The target was a PD(D/E)XK endonuclease domain-containing protein from metagenomes, or possibly one domain of it.

Target sequence: MGTQLNNAIGVAGELRVMSELLLRGHKPAKSYLEDGVDILLPNGLGIEVKSAHRCHLIVAEGRKPRSTYLFTLKGGGRKMPQNLQECDFLVLWCIDEDYFLIIPKADIKTTVVAVDKLTPLSKYAKYKNRWDLLQGEIK

Starting minibinder sequence: SRREEVRRILRELKEALAKFKPFFAKNSEKFSAEERRDNERMIAAAEETIEDFESMLEEDEEDGDFDIDEEFLDLLRFMRDLFRYRRR

Co-folded model of the target and the binder:
Amino acid sequence: MGTQLNNAIGVAGELRVMSELLLRGHKPAKSYLEDGVDILLPNGLGIEVKSAHRCHLIVAEGRKPRSTYLFTLKGGGRKMPQNLQECDFLVLWCIDEDYFLIIPKADIKTTVVAVDKLTPLSKYAKYKNRWDLLQGEIK
Amino acid sequence: SRREEVRRILRELKEALAKFKPFFAKNSEKFSAEERRDNERMIAAAEETIEDFESMLEEDEEDGDFDIDEEFLDLLRFMRDLFRYRRR
């Protein structure tokens, strides 16, 4: 399940975001450069895509199951990857519930994003499927 | 104080993680490869979260106020609670 499945999930996420953008009238360009952002828009916006299934915690017998989406942005405490440093938006695909979080990079202050429940009171609710945020130049 | 609150929650998360890691290691043969991978990722994410908040505490803060949004403190609380549930 290791590297090959993870690569396929990443590619699927990029393709899925490309599809959503096209259906919404954008003209996205997919970058194949390993160090660049994943997707570029004609208005100059760079988009980085991360995709994940829920991670399931091992729990003691008799305890409630727990799971969460986890997105780690640094990859082990090294410098921030160049593509993330250069993006304007981070798009997170929460595969199991099939929604996207459209997050301006400026709003990301930790190197870990954890999403358990996306209730209306969740801080991430304001980013859910907010494809409309991709229409202007960012600050 | 908000700084004291962050330090307390970090301590609690570290304690919960310190109990979980030996349990996870001792029982590793009982878990699938996918289960092991998920929980290794959760441990790594918690450790990265600890580093983030420790760095925030070490940054120079004006006038003694510790300026951190409640929403980001919620990540730290979530991580603590995630690992505490398995101690019983």
């Amino acid at each position: 399940m290791g590297t090959q499945l993870n690569n396929a999930i990443g590619v699927a996420g990029e393709l899925r975001v490309m599809s959503e953008l096209l259906l919404r009238g954008h003209k996205p360009a997919k970058s194949y450069l390993e160090d660049g952002v994943d997707i570029l828009l004609p208005n100059g916006l760079g988009i980085e895509v991360k995709s994940a299934h829920r991670c399931h915690l091992i729990v003691a017998e008799g305890r409630k199951p727990r799971s969460t989406y986890l997105f780690t942005l640094k990859g082990g405490g090294r410098k921030m990857p160049q593509n993330l440093q250069e993006c304007d938006f981070l798009v997170l695909w929460c595969i199991d519930e099939d929604y996207f979080l459209i997050i301006p990079k400026a709003d990301i202050k930790t190197t870990v994003v954890a999403v358990d429940k996306l209730t209306p009171l969740s801080k991430y609710a304001k980013y859910k499927n907010r494809w409309d945020l991709l229409q202007g130049e960012i600050k | 104080s908000r700084r004291e609150e962050v330090r307390r929650i970090l301590r609690e998360l570290k304690e919960a993680l310190a109990k979980f890691k030996p349990f996870f290691a001792k029982n590793s043969e009982k878990f699938s490869a996918e289960e092991r991978r998920d929980n290794e990722r959760m441990i790594a994410a918690a450790e990265e979260t600890i580093e983030d908040f420790e760095s925030m505490l070490e940054e120079d803060e004006e006038d003694g106020d510790f300026d951190i949004d409640e929403e980001f403190l919620d990540l730290l609380r979530f991580m603590r609670d995630l690992f505490r549930y398995r101690r019983r």

All structures and all changes in binding were computed predictions, not measurements.

The M42S variant scored far below the starting design, which served as the initial reference. Met42, in binder helix 2, had rested against target Cys55, His56 and Leu57. With serine there, the binder took a different pose, in which Ser42 hydrogen-bonded to the backbone of target His56 and Ile58. These polar contacts apparently could not replace a long, nonpolar side chain fitted against the target loop.

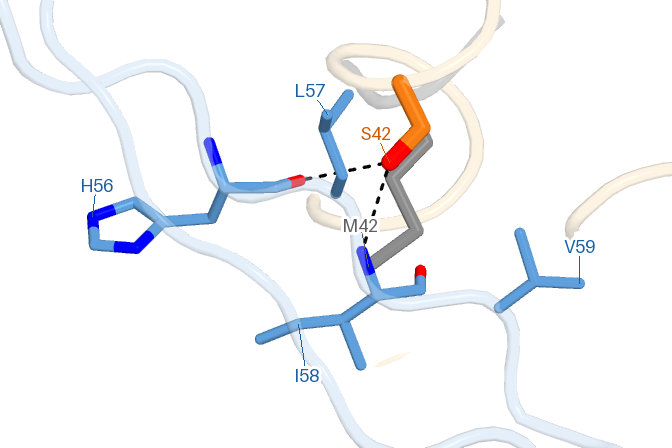
M42S near target His56, Leu57, Ile58 and Val59, with the old binder laid onto the new pose and the old side chain in gray, the new one in orange and target residues in blue. Only one of the repeated predictions is pictured each time, with dashes for its possible hydrogen bonds; the text follows the consensus of the predictions, so the two can differ.

In helix 3, L82W had a large negative predicted effect. Binder Leu82 had contacted target Leu57 and Arg66, whereas tryptophan retained only Leu57, and the pose shifted. Contacts formed elsewhere, including a salt bridge from binder Glu51 to target Lys74, but binder Phe23, Phe24 and Phe31 all came away from target Ile58. The bulky indole may have been accommodated only at the expense of this aromatic cluster.

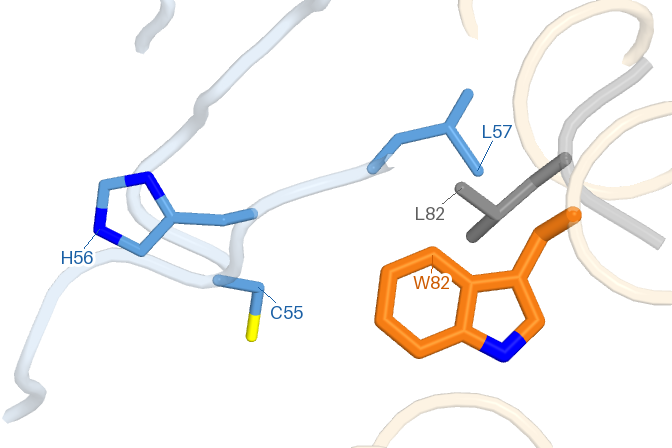
L82W beside target Cys55, His56 and Leu57, with the old binder superimposed on the new pose.

The helix 2 mutation E48L ranked higher than the starting design. Binder Glu48 had lain against target Lys74 and Val112 and hydrogen-bonded to Thr111; leucine simply rested against Thr111. Elsewhere, the backbone of binder Arg86 gained a hydrogen bond to target Arg63, and binder Arg41 lost its bond to the backbone of target Leu70. A nonpolar side chain may have suited this site because it could meet the threonine methyl group without the cost of partly burying a charge. This variant became the reference.

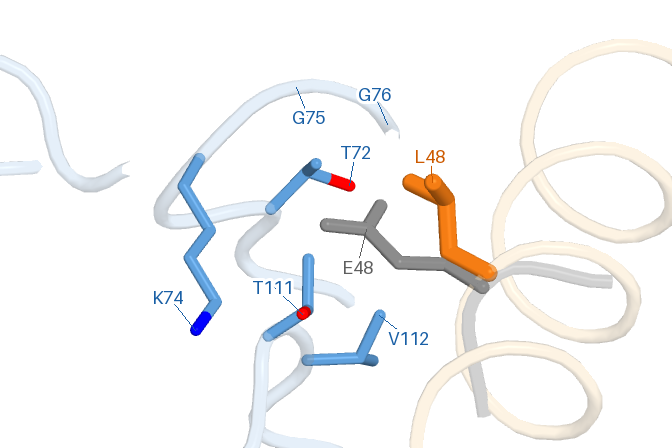
E48L with target Lys74, Thr111, Val112 and their neighbors.

Adding R41V left the ranking essentially unchanged. In the reference, Arg41 of binder helix 2 only grazed target Asn6 and Leu70, while valine made contact with target Cys55. At the same time, binder Leu48 lost its contact with target Thr111, and the backbones of binder Leu82 and Arg84 lost hydrogen bonds to target Arg66. The gain and losses may have offset one another, and the mutation was not kept.

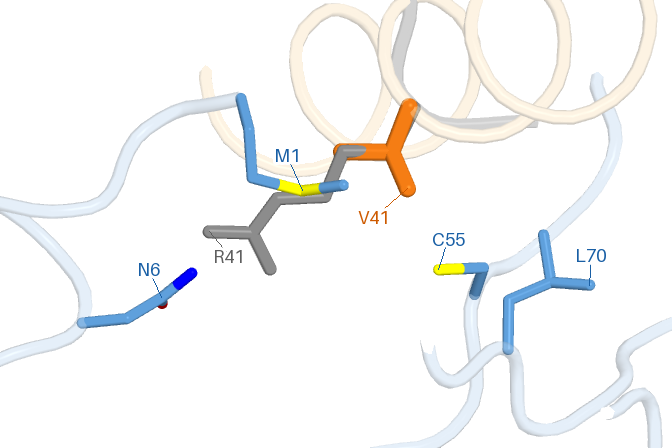
R41V with target Met1, Asn6, Cys55 and Leu70.

D38L, also in helix 2, ranked far lower than the reference. Binder Asp38 had touched target Cys55 and hydrogen-bonded to the backbone of His56. Leucine lay against His56, but its side chain could form no such bond. Despite new contacts elsewhere, binder Asn39 also lost its bond to that backbone, and binder Phe23 left target Ile58. Aspartate probably helped hold the helix in register with the target loop, whose exposed main chain offered polar partners.

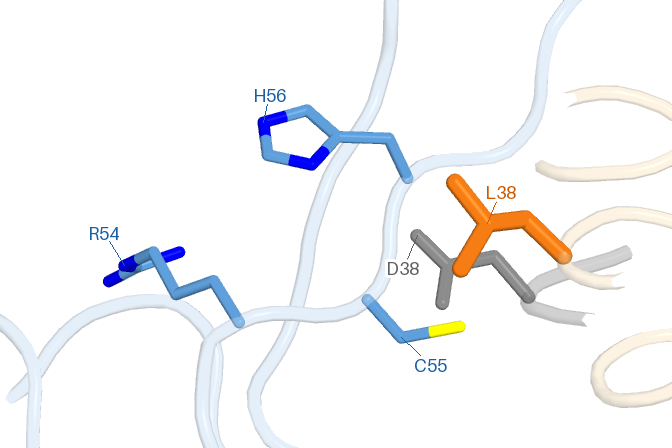
D38L next to target Arg54, Cys55 and His56.

The predicted effect of D52E was positive. Asp52, in binder helix 2, already lay against target Thr111 and hydrogen-bonded to both its backbone and its side chain. Glutamate preserved these interactions and also reached target Arg78, so the extra methylene may have brought the acid closer to a positive residue without giving up the threonine. In addition, binder Glu71 gained contact with target Lys109, and the backbone of binder Arg86 exchanged its bond to target Arg63 for one to the backbone of Lys64. The reference now carried E48L/D52E.

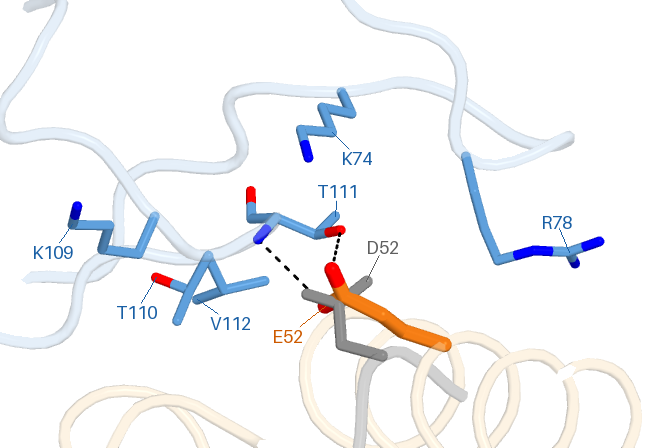
D52E among target Lys74, Arg78, Lys109, Thr110, Thr111 and Val112.

R84P, in the loop after helix 3, scored about level with this reference and was set aside. Binder Arg84 had only marginal contact with target Arg66, and proline settled against target Leu57 instead. Binder Glu52 traded target Arg78 for Thr110, while binder Arg86 lost both its backbone bond to target Lys64 and its proximity to the like-charged target Arg66. Favorable and unfavorable changes seemed to balance.

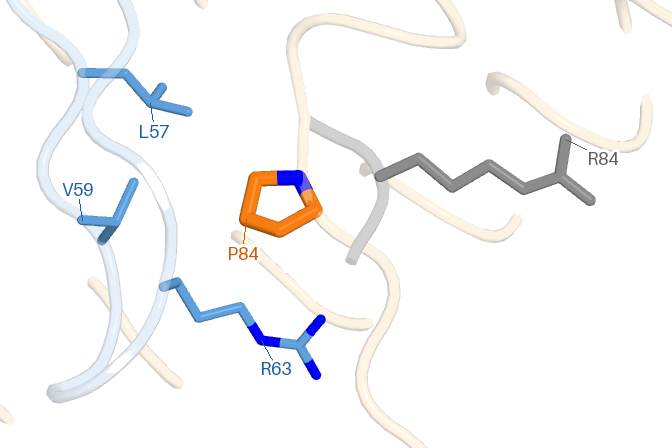
R84P with target Leu57, Val59 and Arg63.

In the same loop, R86G made no appreciable predicted difference. Binder Arg86 had shared a main-chain hydrogen bond with target Lys64 while sitting close to the positive charge of target Arg66. Glycine did neither and only skimmed target residues 57 to 60. Among other rearrangements, binder Tyr85 bonded to the backbone of target Lys64 and met Val59, which suggested an adaptable tail. The reference was retained.

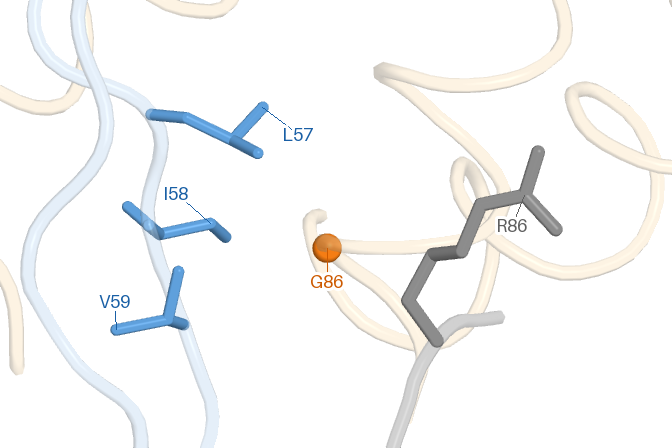
R86G near target Leu57, Ile58 and Val59, with the old binder overlaid on the new pose.

The charge reversal R86E also ranked alongside the reference and was not adopted. Glutamate removed the potential repulsion with target Arg66, but it lost the backbone bond to target Lys64 and only brushed Arg63, forming no salt bridge. Since positive, negative and absent side chains fared alike, binder position 86 appeared to contribute little overall.

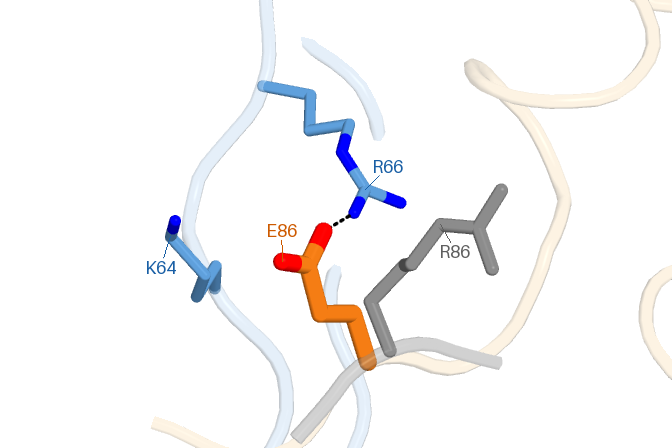
R86E with target Lys64 and Arg66.

F78H, in helix 3, had a neutral predicted effect. Binder Phe78 had covered target Thr68, Ala114 and Asp116. Histidine stayed against Ala114 and Asp116 and hydrogen-bonded to Thr68, which binder Leu82 now also touched. This partly polar patch seemed to accept either flat ring, and phenylalanine remained in the reference.

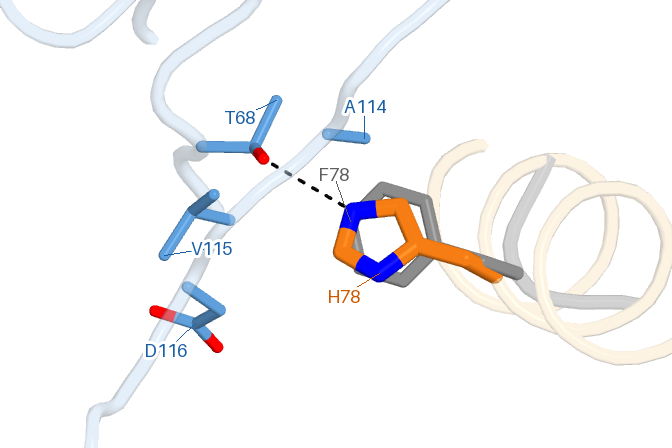
F78H facing target Thr68, Ala114, Val115 and Asp116.

The helix 1 variant F23V scored below the reference. Binder Phe23 had spanned target Ile58, Val59 and Ala60, whereas valine held no consistent contact with the target. Binder Phe20 gained contact with target Ile58, but the losses elsewhere included that of binder Glu35 with the same residue. Valine was probably too short to reach this nonpolar stretch, so hydrophobicity alone did not suffice.

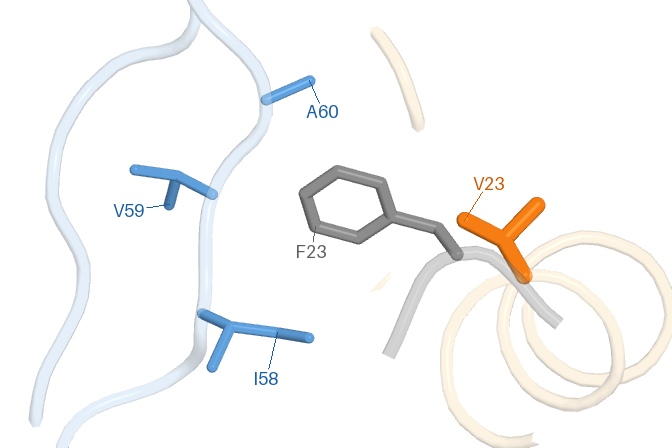
F23V opposite target Ile58, Val59 and Ala60.

With L48I, the design ranked about the same as the reference. Once D52E was present, Leu48 of binder helix 2 made only glancing contact with target Thr72, Lys74, Gly75, Gly76 and Thr111. Isoleucine sat more closely against Thr111, while binder Glu52 lost its contact with target Arg78. The two nonpolar isomers appeared interchangeable here, and leucine was kept.

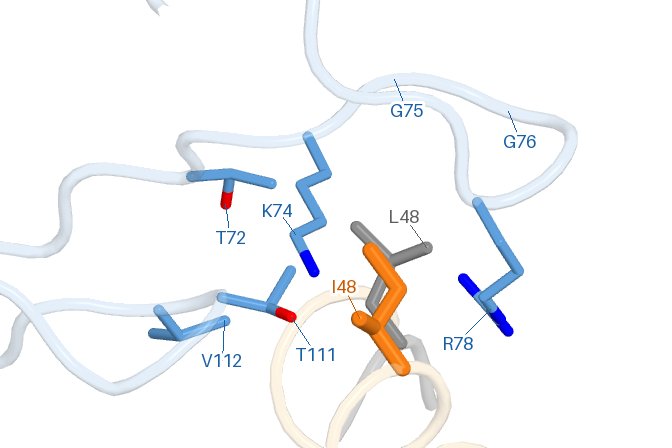
L48I with target Thr72, Lys74, Arg78, Thr111 and nearby residues.

For M79Q, in helix 3, the predicted effect was negative. Binder Met79 had been in light contact with target Leu70 and Val112, and glutamine remained only at the edge of Val112. Farther away, binder Glu52 parted from target Arg78, and binder Arg86 from target Lys64 and Arg66. The same losses had accompanied the neutral R84P, so the contacts did not readily explain the result. A polar amide may have disturbed nonpolar packing within the binder itself.

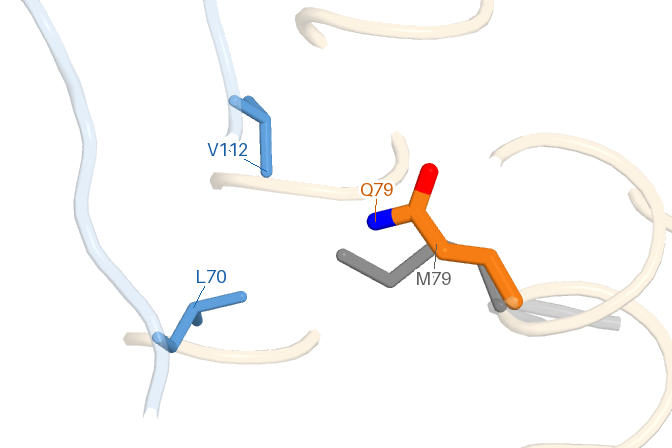
M79Q near target Leu70 and Val112.

N39I scored far below the reference. From helix 2, binder Asn39 had hydrogen-bonded to the backbone of target His56 and Ile58 while nestling against Leu57 and Ile58. Isoleucine kept only a faint contact with Ile58. The pose shifted, separating binder Phe20 from target Leu57 and binder Phe23 from target Ile58 and Val59. As at position 38, a hydrocarbon side chain could not satisfy the target main chain, and the lost bonds had probably helped position the surrounding nonpolar contacts.

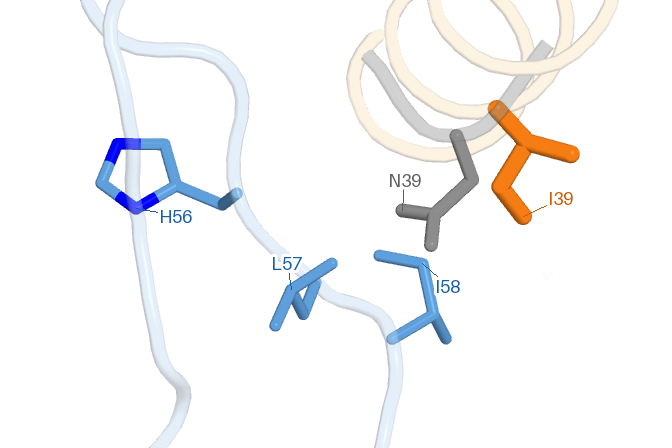
N39I alongside target His56, Leu57 and Ile58.

F31D, in the loop between helices 1 and 2, ranked lower than the reference. The ring of binder Phe31 had leaned on target Ile58, which aspartate scarcely reached. Other losses included the contact between binder Glu35 and that isoleucine. A short, charged side chain was presumably a poor cover for so nonpolar a residue.

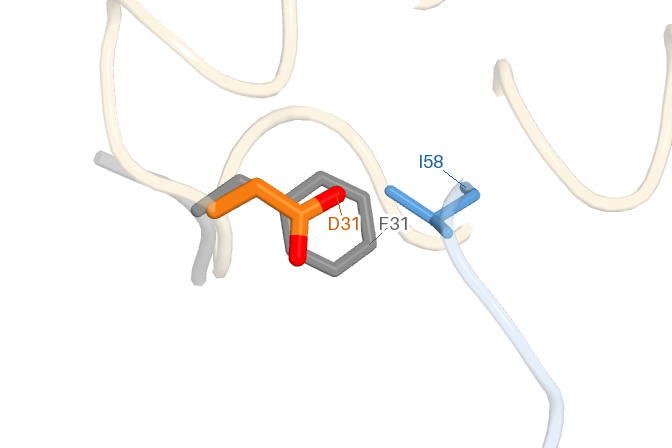
F31D beside target Ile58.

The F83E mutation in helix 3 had a negative predicted effect. Binder Phe83 had lain against target Leu57, but glutamate found no lasting partner on the target. The pose shifted, and although binder Asp69 gained hydrogen bonds to target Tyr124 and the backbone of Ala114, binder Phe20 lost target Leu57 and binder Phe23 lost target Val59 and Ala60. The charge likely disrupted the group of aromatic rings around this target loop.

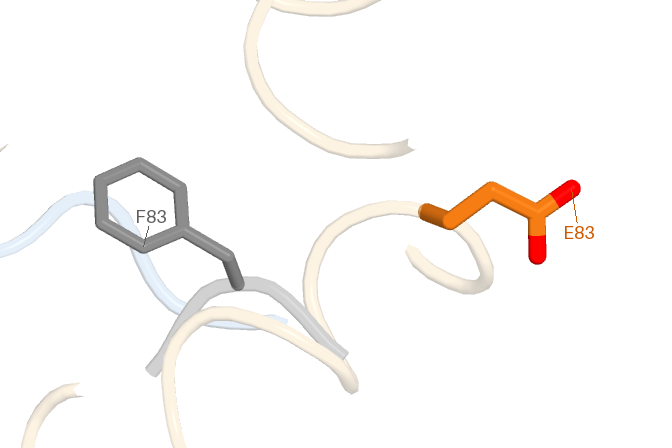
F83E, with the old binder superimposed on the new pose.

The best design overall was E48L/D52E, which ranked higher than the starting design and had a confidently predicted interface.

Final sequence: SRREEVRRILRELKEALAKFKPFFAKNSEKFSAEERRDNERMIAAAELTIEEFESMLEEDEEDGDFDIDEEFLDLLRFMRDLFRYRRR

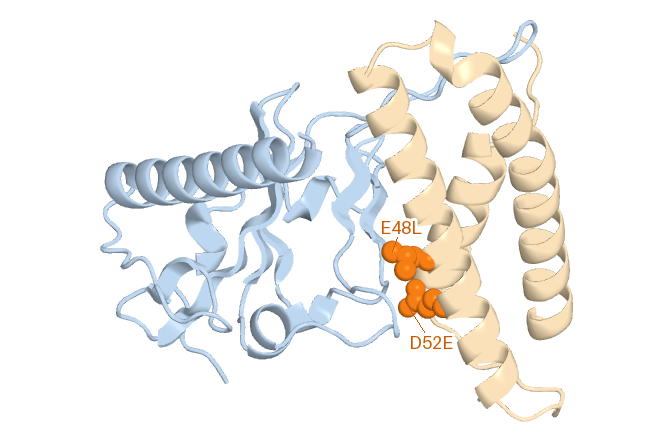
The whole final complex, with the target in pale blue, the binder in pale orange and the side chains changed by E48L/D52E as orange spheres.

Taken together, the predictions favored a binder that engaged both the backbone and the side chains of the target loop from Cys55 to Ala60. On binder helix 2, this meant hydrogen-bonding side chains at Asp38 and Asn39 and a long nonpolar one at Met42. Around them, large hydrophobic rings at binder Phe23, Phe31 and Phe83 were preferred over the smaller or charged replacements tried, and methionine was preferred over glutamine at position 79. Near target Thr111 and Arg78, the predictions favored leucine or isoleucine at binder position 48 and glutamate at position 52.

Binder positions 41, 78, 84 and 86 tolerated the mutations tried, with no predicted gain. The changes to avoid most were hydrophobic replacement of the binder's hydrogen-bonding residues at 38 and 39, a small polar residue at 42, and the bulk of tryptophan at 82.